Target, the ribosome assembly RNA-binding protein YhbY from Halanaerobiales (possibly one domain of it): MLTAKQRSYLRGKANRLDPLLHIGKDGINKGLREQLDTLLFDHELVKGRVLDNSLEDVQGVAHKLAADCQAELVQVIGSVFVLYRENPEEPIYNLPG

Starting design, a 90-residue minibinder: MSELEKVRKEKKKLKKIARKKYMKFKAKKKELEKQGKGTVANVNKAYQEFKKARADVIEEIKELSRRERKLEKRDKKTGKGGGKGKKKNN

Computed backbone of the complex, before any changes:
């Protein structure tokens, strides 16, 4: 649902973010999805990292988490991915029109 | 009540309305999952319905947030910090 302009804006904002979500050997589970839901609510734009000890493919993880948490996939680079979901009460980012 | 306090109070009221609409979506998602109908497509449809339902409220919240920021800058310059200025207006 993001336009190309909105995606570019979010990529720029994400550049300086530290990963707040780490995916290890346990992969995607209920706890991780709940953690991501909270991070998206609090931050809107969340960077995650698939750790070297994970059996998961980064693209697969990013797409599955986006779907599970009603988020948009903004970017995947190496082991890192960026997700976006507008806060339901008070948006932090003002996306370009 | 100061102008800043009025803006903050109205924004809090609208945020509660938006929160209730979001919780309705979360409840619908759980209902779909319980019925075995929690597919990505069905949940996304419910999510889009939520976004439509709160669209005007979220725009009002954004406007109040902009006004809040302007008032905070103005009160900071005049020494009328948010909320505390009200208690000092004796």
């Amino acid at each position: 649902m993001l336009t190309a302009k909105q995606r570019s804006y979010l990529r720029g904002k994400a550049n300086r973010l530290d990963p707040l979500l780490h995916i290890g050997k346990d992969g995607i589970n209920k706890g991780l999805r709940e953690q991501l839901d909270t991070l998206l609510f609090d931050h809107e734009l969340v960077k995650g990292r698939v750790l070297d000890n994970s059996l998961e493919d980064v693209q697969g993880v990013a797409h599955k988490l986006a779907a599970d948490c009603q988020a948009e996939l903004v970017q995947v680079i190496g082991s890192v991915f960026v997700l976006y979901r507008e806060n339901p009460e008070e948006p932090i980012y003002n996306l370009p029109g | 009540m100061s102008e800043l306090e009025k803006v903050r109070k109205e924004k809090k009221k609208l945020k509660k309305i938006a929160r209730k609409k979001y919780m309705k979506f979360k409840a619908k998602k759980k209902e779909l999952e319980k019925q075995g109908k929690g597919t990505v497509a069905n949940v996304n449809k419910a999510y889009q319905e939520f976004k439509k339902a709160r669209a005007d409220v979220i725009e009002e919240i954004k406007e109040l947030s902009r006004r809040e920021r302007k008032l905070e800058k103005r009160d900071k310059k005049t020494g009328k910090g948010g909320g505390k200025g009200k208690k000092k207006n004796n």

The target site combines helical residues Asp37, Phe41, Ala67 and Asp68 with loop residues Gln70 and Arg85 through Pro91. This stretch includes the acidic Glu86, Glu89 and Glu90. The binder faces the site with two helices.

All structures and outcomes here are a model's predictions, plausible guesses rather than measurements. Each candidate is made from, and compared with, the best design so far, called the baseline. All mutations are in the binder.

## Candidate 1: position 25

What happens on changing phenylalanine 25 to valine in helix 1?

Result: The candidate ranks far lower. Phe25 packs against target Gln70, and with valine the model cannot place the binder reliably. A short, branched side chain probably cannot replace the ring's reach and broad face.

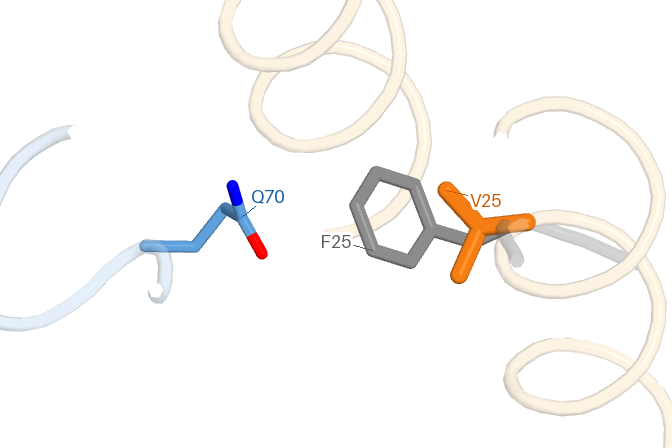
Phenylalanine 25 to valine beside target Gln70, with the old side chain gray, the new one orange and the target blue. Each close-up shows one of several predicted models, with close polar atoms joined by dashes; only those that persist from model to model count as bonds in the text.

## Candidate 2: position 22

How does tyrosine 22 to tryptophan, in helix 1, fare?

Result: Predicted affinity increases. Tyr22 rests on target Pro88, whereas Trp22 also reaches target Phe41 and Arg85. The larger ring system likely covers more of this patch, outweighing the loss of binder Val43's packing on target Gln70. Trp22 joins the baseline.

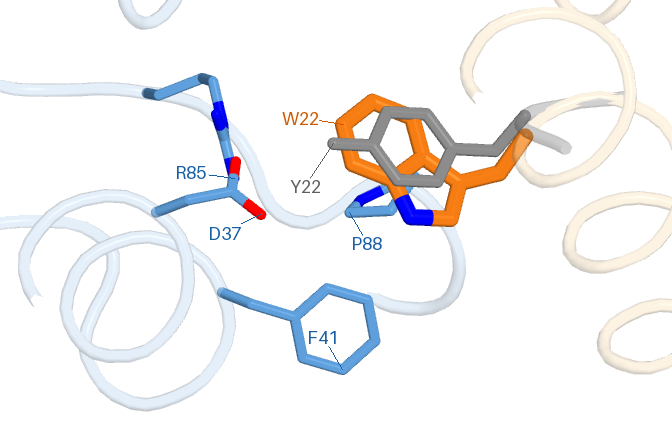
Tyrosine 22 to tryptophan among target Asp37, Phe41, Arg85 and Pro88.

## Candidate 3: positions 11, 25, 50 and 62

What follows from lysine 11 to glutamate, phenylalanine 25 to methionine, phenylalanine 50 to tryptophan and lysine 62 to phenylalanine?

Result: The modelled interface deteriorates sharply, leaving no trustworthy pose. In the baseline, Lys11 and Lys62 form salt bridges with target Glu90 and Glu86, while Phe25 and Phe50 pack on target Gln70 and Pro88. Glu11 may repel its former partner, but no single mutation can be blamed.

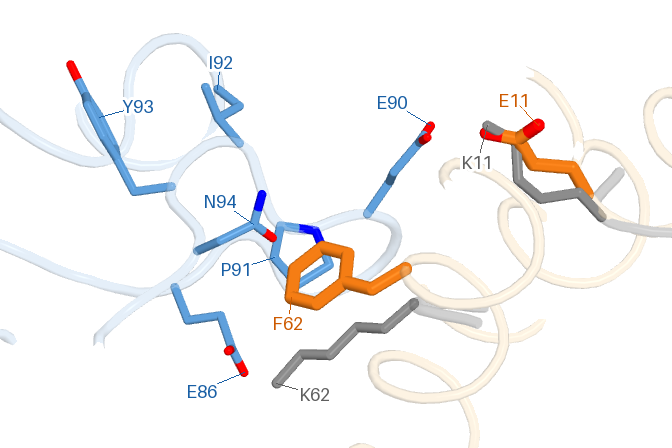
Lysine 62 to phenylalanine and lysine 11 to glutamate, overlaid on the baseline pose near target Glu86, Glu90 and Pro91.

## Candidate 4: positions 43, 47, 50 and 54

What if helix 2 takes valine 43 to serine, tyrosine 47 to arginine, phenylalanine 50 to tryptophan and arginine 54 to tyrosine?

Result: This candidate comes out far behind in the prediction, its placement uncertain. Val43 only grazes target Gln70, but Tyr47 packs against it, Phe50 sits on target Pro88, and Arg54 pairs with target Glu86. Altering both rings while removing that charge pair probably unsettles the helix's fit.

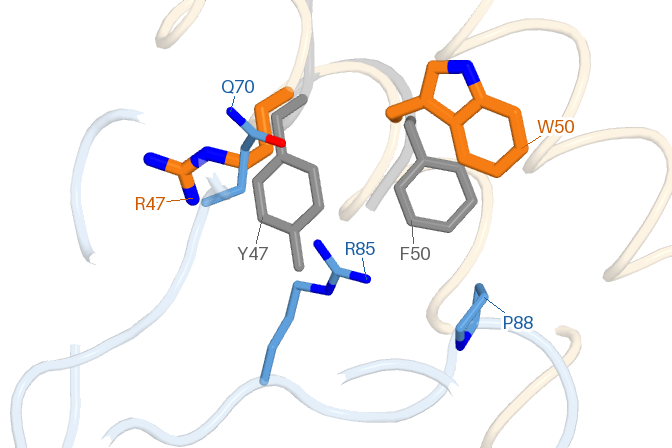
Tyrosine 47 to arginine and phenylalanine 50 to tryptophan, overlaid on the baseline pose by target Gln70, Arg85 and Pro88.

## Candidate 5: position 61

What does isoleucine 61 to valine do in helix 2?

Result: The ranking holds about level. Both side chains pack on target Glu90, so isoleucine's extra carbon appears dispensable. The baseline keeps Ile61.

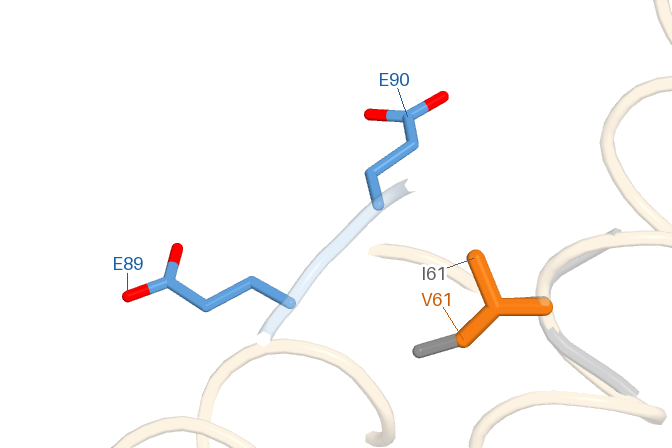
Isoleucine 61 to valine next to target Glu89 and Glu90.

## Candidate 6: position 43

How does the model respond to valine 43 to threonine in helix 2?

Result: Predicted affinity hardly moves, and the baseline stands. The two residues have similar shapes and both just brush target Gln70, which may explain why a hydroxyl is tolerated. Elsewhere, binder Asn89 gains packing on target Ile92, without evident benefit.

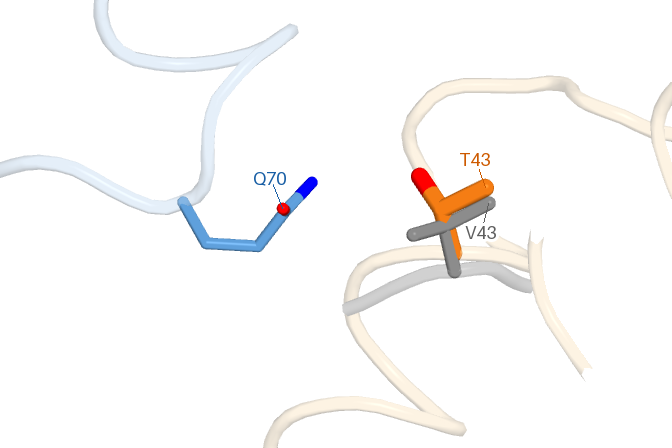
Valine 43 to threonine near target Gln70.

## Candidate 7: positions 19, 26, 29 and 61

What comes of arginine 19 to tyrosine, lysine 26 to glutamine, lysine 29 to tyrosine and isoleucine 61 to valine?

Result: The candidate ranks much lower, with no dependable pose. Arg19 and Lys26 form salt bridges with target Glu89 and Asp37, and Lys29 hydrogen-bonds to the backbone of target Asp68. Since Val61 alone makes little difference, stripping these positive charges from helix 1 is the likelier cause.

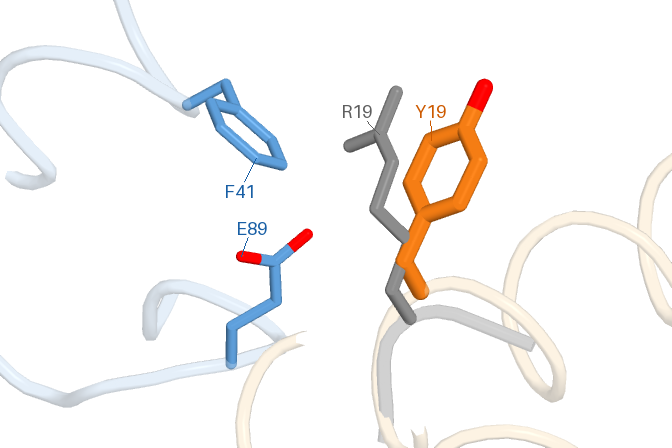
Arginine 19 to tyrosine, overlaid on the baseline pose by target Phe41 and Glu89.

## Candidate 8: positions 22, 49, 50 and 58

Where do tryptophan 22 to tyrosine, glutamate 49 to lysine, phenylalanine 50 to methionine and isoleucine 58 to leucine leave the design?

Result: It falls well behind in the prediction. Tyr22 keeps target Phe41 and Pro88 but loses Arg85, and Met50 fails to keep the phenylalanine's contact with target Pro88. Leu58 shifts from target Glu89 to Glu86 while retaining Pro91, and position 49 has no steady contact either way.

Binder Arg54 now packs on target Pro88, and binder Lys29 loses its hydrogen bond. Reduced aromatic coverage around the proline plausibly contributes to the drop.

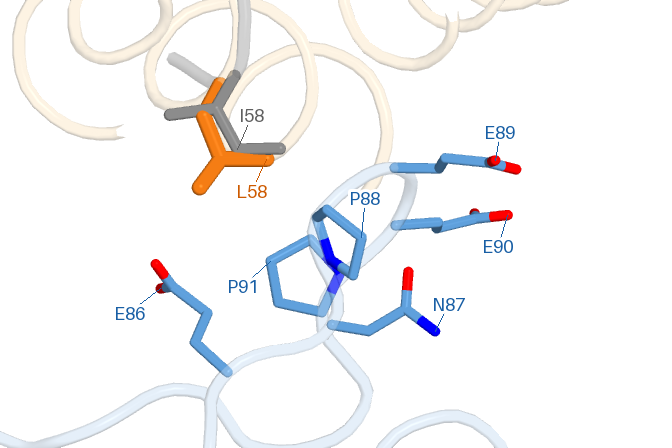
Isoleucine 58 to leucine against the target loop from Glu86 to Pro91.

## Candidate 9: position 48

What is the effect of glutamine 48 to asparagine in helix 2?

Result: The modelled interface is essentially unchanged. Neither amide touches the target consistently, so shortening the side chain seems immaterial. Gln48 stays.

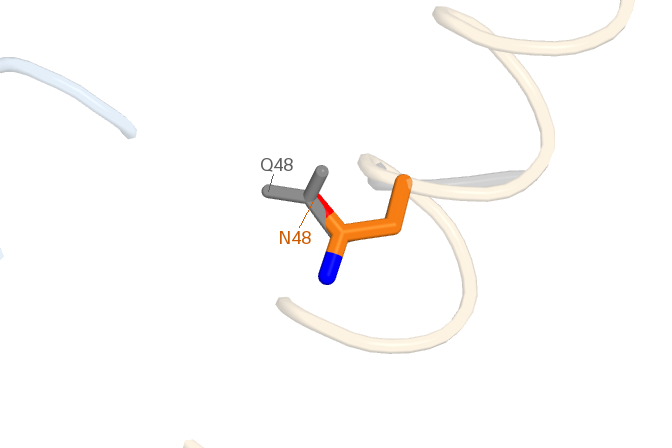
Glutamine 48 to asparagine, with no target residue close enough to show.

## Candidate 10: positions 11, 40, 50 and 61

How do lysine 11 to glutamine, valine 40 to alanine, phenylalanine 50 to lysine and isoleucine 61 to leucine fare together?

Result: Predicted affinity decreases steeply, and the pose becomes unreliable. In the baseline, Lys11 and Ile61 meet target Glu90, Val40 packs on target Ala67, and Phe50 covers target Pro88. Glutamine cannot form the salt bridge, alanine offers less surface, and lysine lacks a flat ring. Any of these could matter.

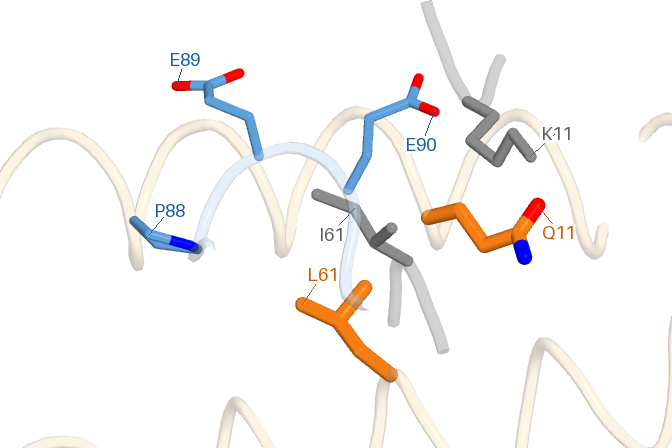
Isoleucine 61 to leucine and lysine 11 to glutamine near target Pro88, Glu89 and Glu90.

## Candidate 11: positions 18, 25, 26 and 47

What happens with alanine 18 to proline, phenylalanine 25 to glutamine, lysine 26 to leucine and tyrosine 47 to leucine?

Result: The ranking drops a long way, and no convincing complex emerges. The mutations remove both rings from target Gln70 and the charge that pairs with target Asp37. Ala18 only skims target Pro88 and Glu89, but proline there could also distort helix 1.

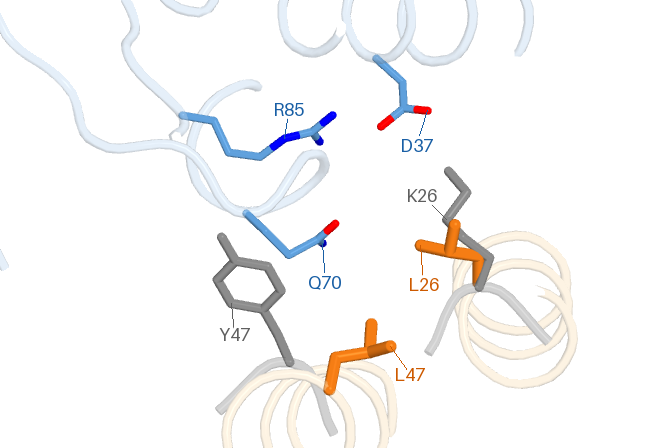
Lysine 26 to leucine and tyrosine 47 to leucine, overlaid on the baseline pose by target Asp37, Gln70 and Arg85.

## Candidate 12: position 26

What does lysine 26 to histidine do in helix 1?

Result: The candidate ranks lower. Lysine's salt bridge with target Asp37 gives way to a faint touch. Histidine is shorter and mostly uncharged at neutral pH, suggesting that this position needs reach and positive charge.

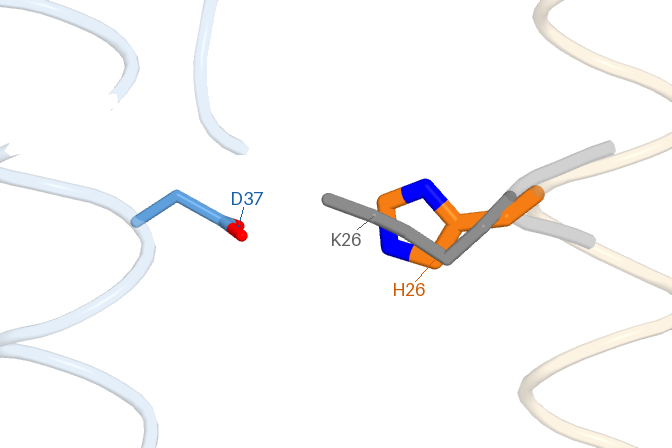
Lysine 26 to histidine facing target Asp37.

## Candidate 13: positions 19, 25, 40 and 47

What follows from arginine 19 to isoleucine, phenylalanine 25 to glutamate, valine 40 to alanine and tyrosine 47 to leucine?

Result: The modelled interface deteriorates greatly, and the binder's position is uncertain. Ile19 cannot replace arginine's salt bridge with target Glu89, and Ala40 has less bulk to offer target Ala67. Losing both rings at target Gln70 fits the earlier sensitivity of Phe25, though the effects cannot be separated.

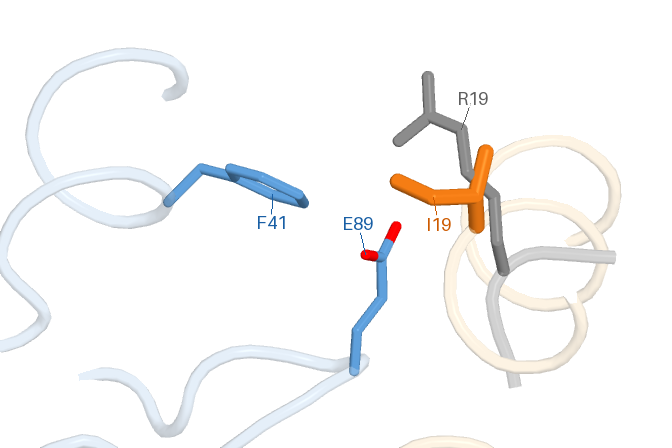
Arginine 19 to isoleucine, overlaid on the baseline pose near target Phe41 and Glu89.

## Candidate 14: position 69

How does arginine 69 to glutamate, in helix 2, compare?

Result: It comes out roughly even in the prediction. Arg69 makes only glancing contact with target Asn94, and Glu69 has no lasting partner. Charge reversal seems tolerable at this fringe of the interface. The baseline retains Arg69.

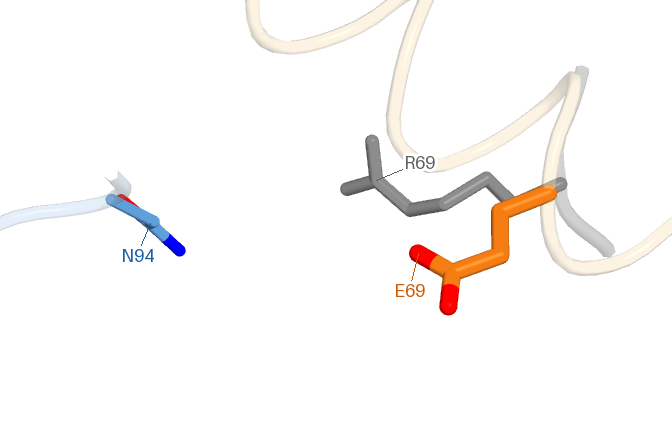
Arginine 69 to glutamate near target Asn94.

## Candidate 15: positions 15, 18, 29 and 69

What comes of lysine 15 to asparagine, alanine 18 to tryptophan, lysine 29 to histidine and arginine 69 to threonine?

Result: Predicted affinity decreases heavily, without a credible pose. Lys15 supplies packing and a salt bridge at target Glu90, and Lys29 reaches the backbone of target Asp68. Their shorter replacements may fall short, while Trp18 could crowd target Pro88 and Glu89. Position 69, tolerant before, is a less likely cause.

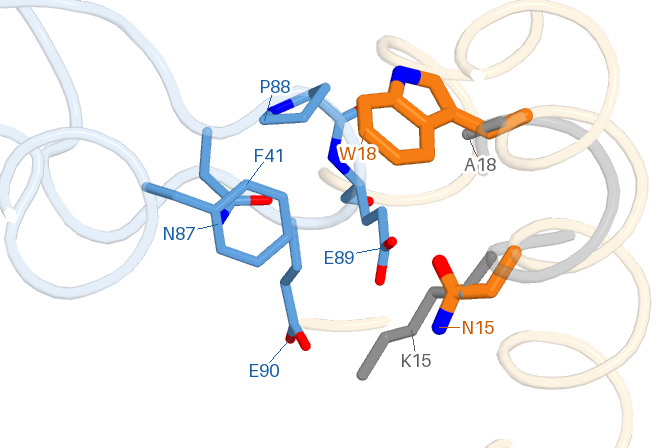
Lysine 15 to asparagine and alanine 18 to tryptophan, overlaid on the baseline pose by target Phe41 and Asn87 through Glu90.

## Candidate 16: positions 52, 58, 61 and 62

What if helix 2 takes lysine 52 to glutamate, isoleucine 58 to arginine, isoleucine 61 to valine and lysine 62 to isoleucine?

Result: The modelled interface improves. Position 58 gives up packing on target Glu89 and Pro91, and its arginine instead packs on target Glu86 and forms a salt bridge with it. Ile62 loses lysine's bridge to that glutamate but still packs on target Pro91. Val61 stays against target Glu90, and position 52 has no steady contact before or after.

Positions 58 and 62 thus trade chemistry, perhaps placing charge better for the glutamate and a nonpolar group better for the proline. No mutation can be credited alone, and all four enter the baseline.

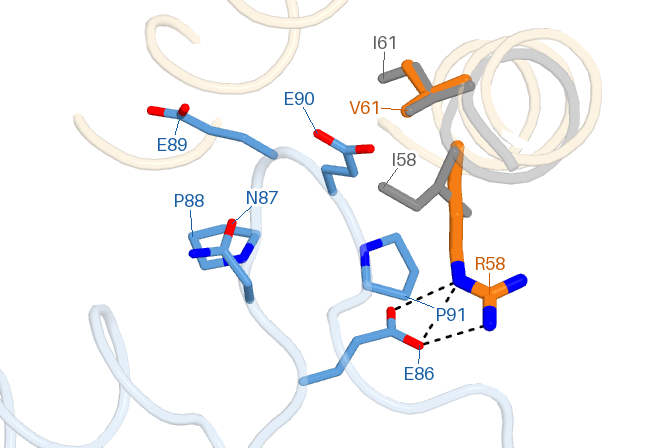
Isoleucine 58 to arginine and isoleucine 61 to valine along target Glu86 through Pro91.

## Candidate 17: position 89

What is the effect of asparagine 89 to phenylalanine in the binder's tail?

Result: The candidate ranks about the same and is not adopted. Neither residue holds a contact with the target, so the added ring apparently has nothing to pack against.

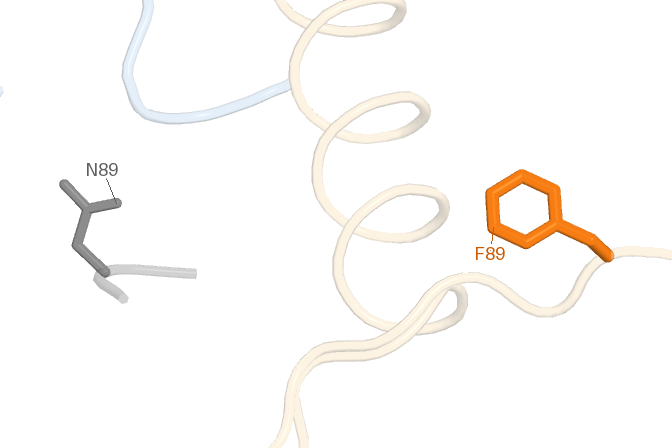
Asparagine 89 to phenylalanine, with the old binder overlaid on the new pose and no target residue close enough to show.

## Candidate 18: positions 19, 25, 50 and 89

How do arginine 19 to lysine, phenylalanine 25 to leucine, phenylalanine 50 to proline and asparagine 89 to alanine fare?

Result: They come out far behind in the prediction, with the pose in doubt. Lys19 retains the charge that pairs with target Glu89, and binder position 89 has no stable contact to lose. Likelier causes are the missing rings at target Gln70 and Pro88, and a proline that may kink helix 2.

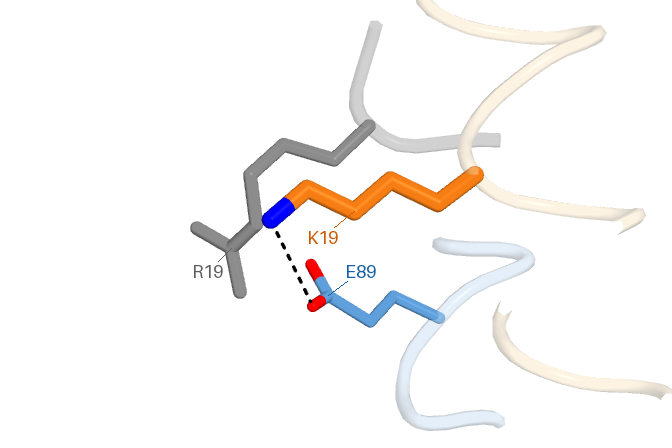
Arginine 19 to lysine beside target Glu89.

## Candidate 19: positions 21, 52, 54 and 62

What happens with lysine 21 to proline, glutamate 52 to alanine, arginine 54 to serine and isoleucine 62 to valine?

Result: The ranking falls sharply, and the model settles on no reliable placement. Ser54 cannot replace arginine's salt bridge with target Glu86, and Val62 offers target Pro91 less surface. Positions 21 and 52 lack steady target contacts, but Pro21 could disrupt helix 1 right beside Trp22.

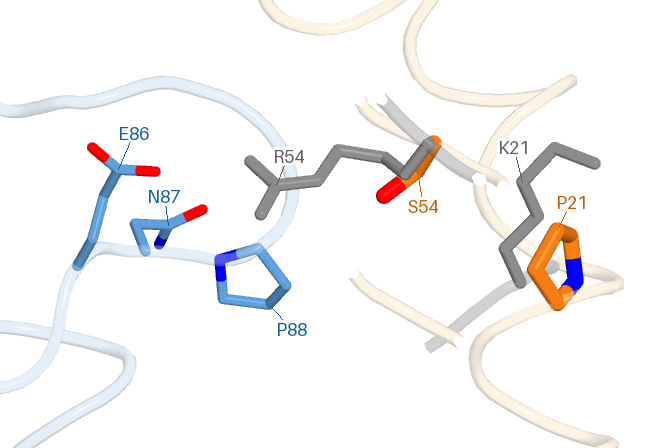
Arginine 54 to serine and lysine 21 to proline, overlaid on the baseline pose near target Glu86, Asn87 and Pro88.

## The resulting design

Candidate 16 is the best overall: MSELEKVRKEKKKLKKIARKKWMKFKAKKKELEKQGKGTVANVNKAYQEFKEARADVREEVIELSRRERKLEKRDKKTGKGGGKGKKKNN

It differs from the start by Trp22, Glu52, Arg58, Val61 and Ile62. It ranks far higher, and its interface is predicted with confidence.

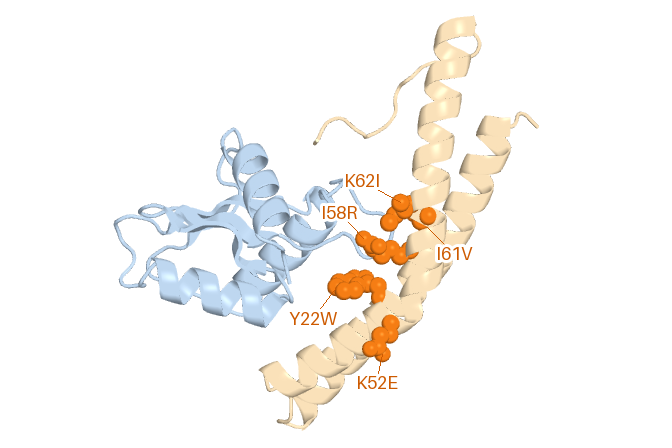
The final complex, with the target pale blue, the binder pale orange and side chains that differ from the start as orange spheres.

## What this target wants

The predictions favor aromatic packing surrounded by long, positive side chains. Binder Trp22 covers target Arg85 and Pro88, Phe50 also rests on Pro88, and Phe25 and Tyr47 pack on target Gln70. Single mutations support the rings at 22 and 25, while the evidence for 47 and 50 comes from combinations.

Among the charges, binder Lys11 and Lys15 pair with target Glu90, Arg19 with Glu89, Lys26 with Asp37, and Arg54 and Arg58 with Glu86. Only Lys26 is tested alone. Binder Lys29 and Ser65 add hydrogen bonds to the target's Asp68 backbone and Glu90, respectively. Compact nonpolar residues complete the fit: binder Val40 on target Ala67, Val61 on Glu90 and Ile62 on Pro91.

The predictions argue against shrinking the rings or removing salt bridges without replacing them, and probably against prolines within the helices. Binder positions 43, 48, 69 and 89 tolerate the single mutations tried, with no clear predicted gain.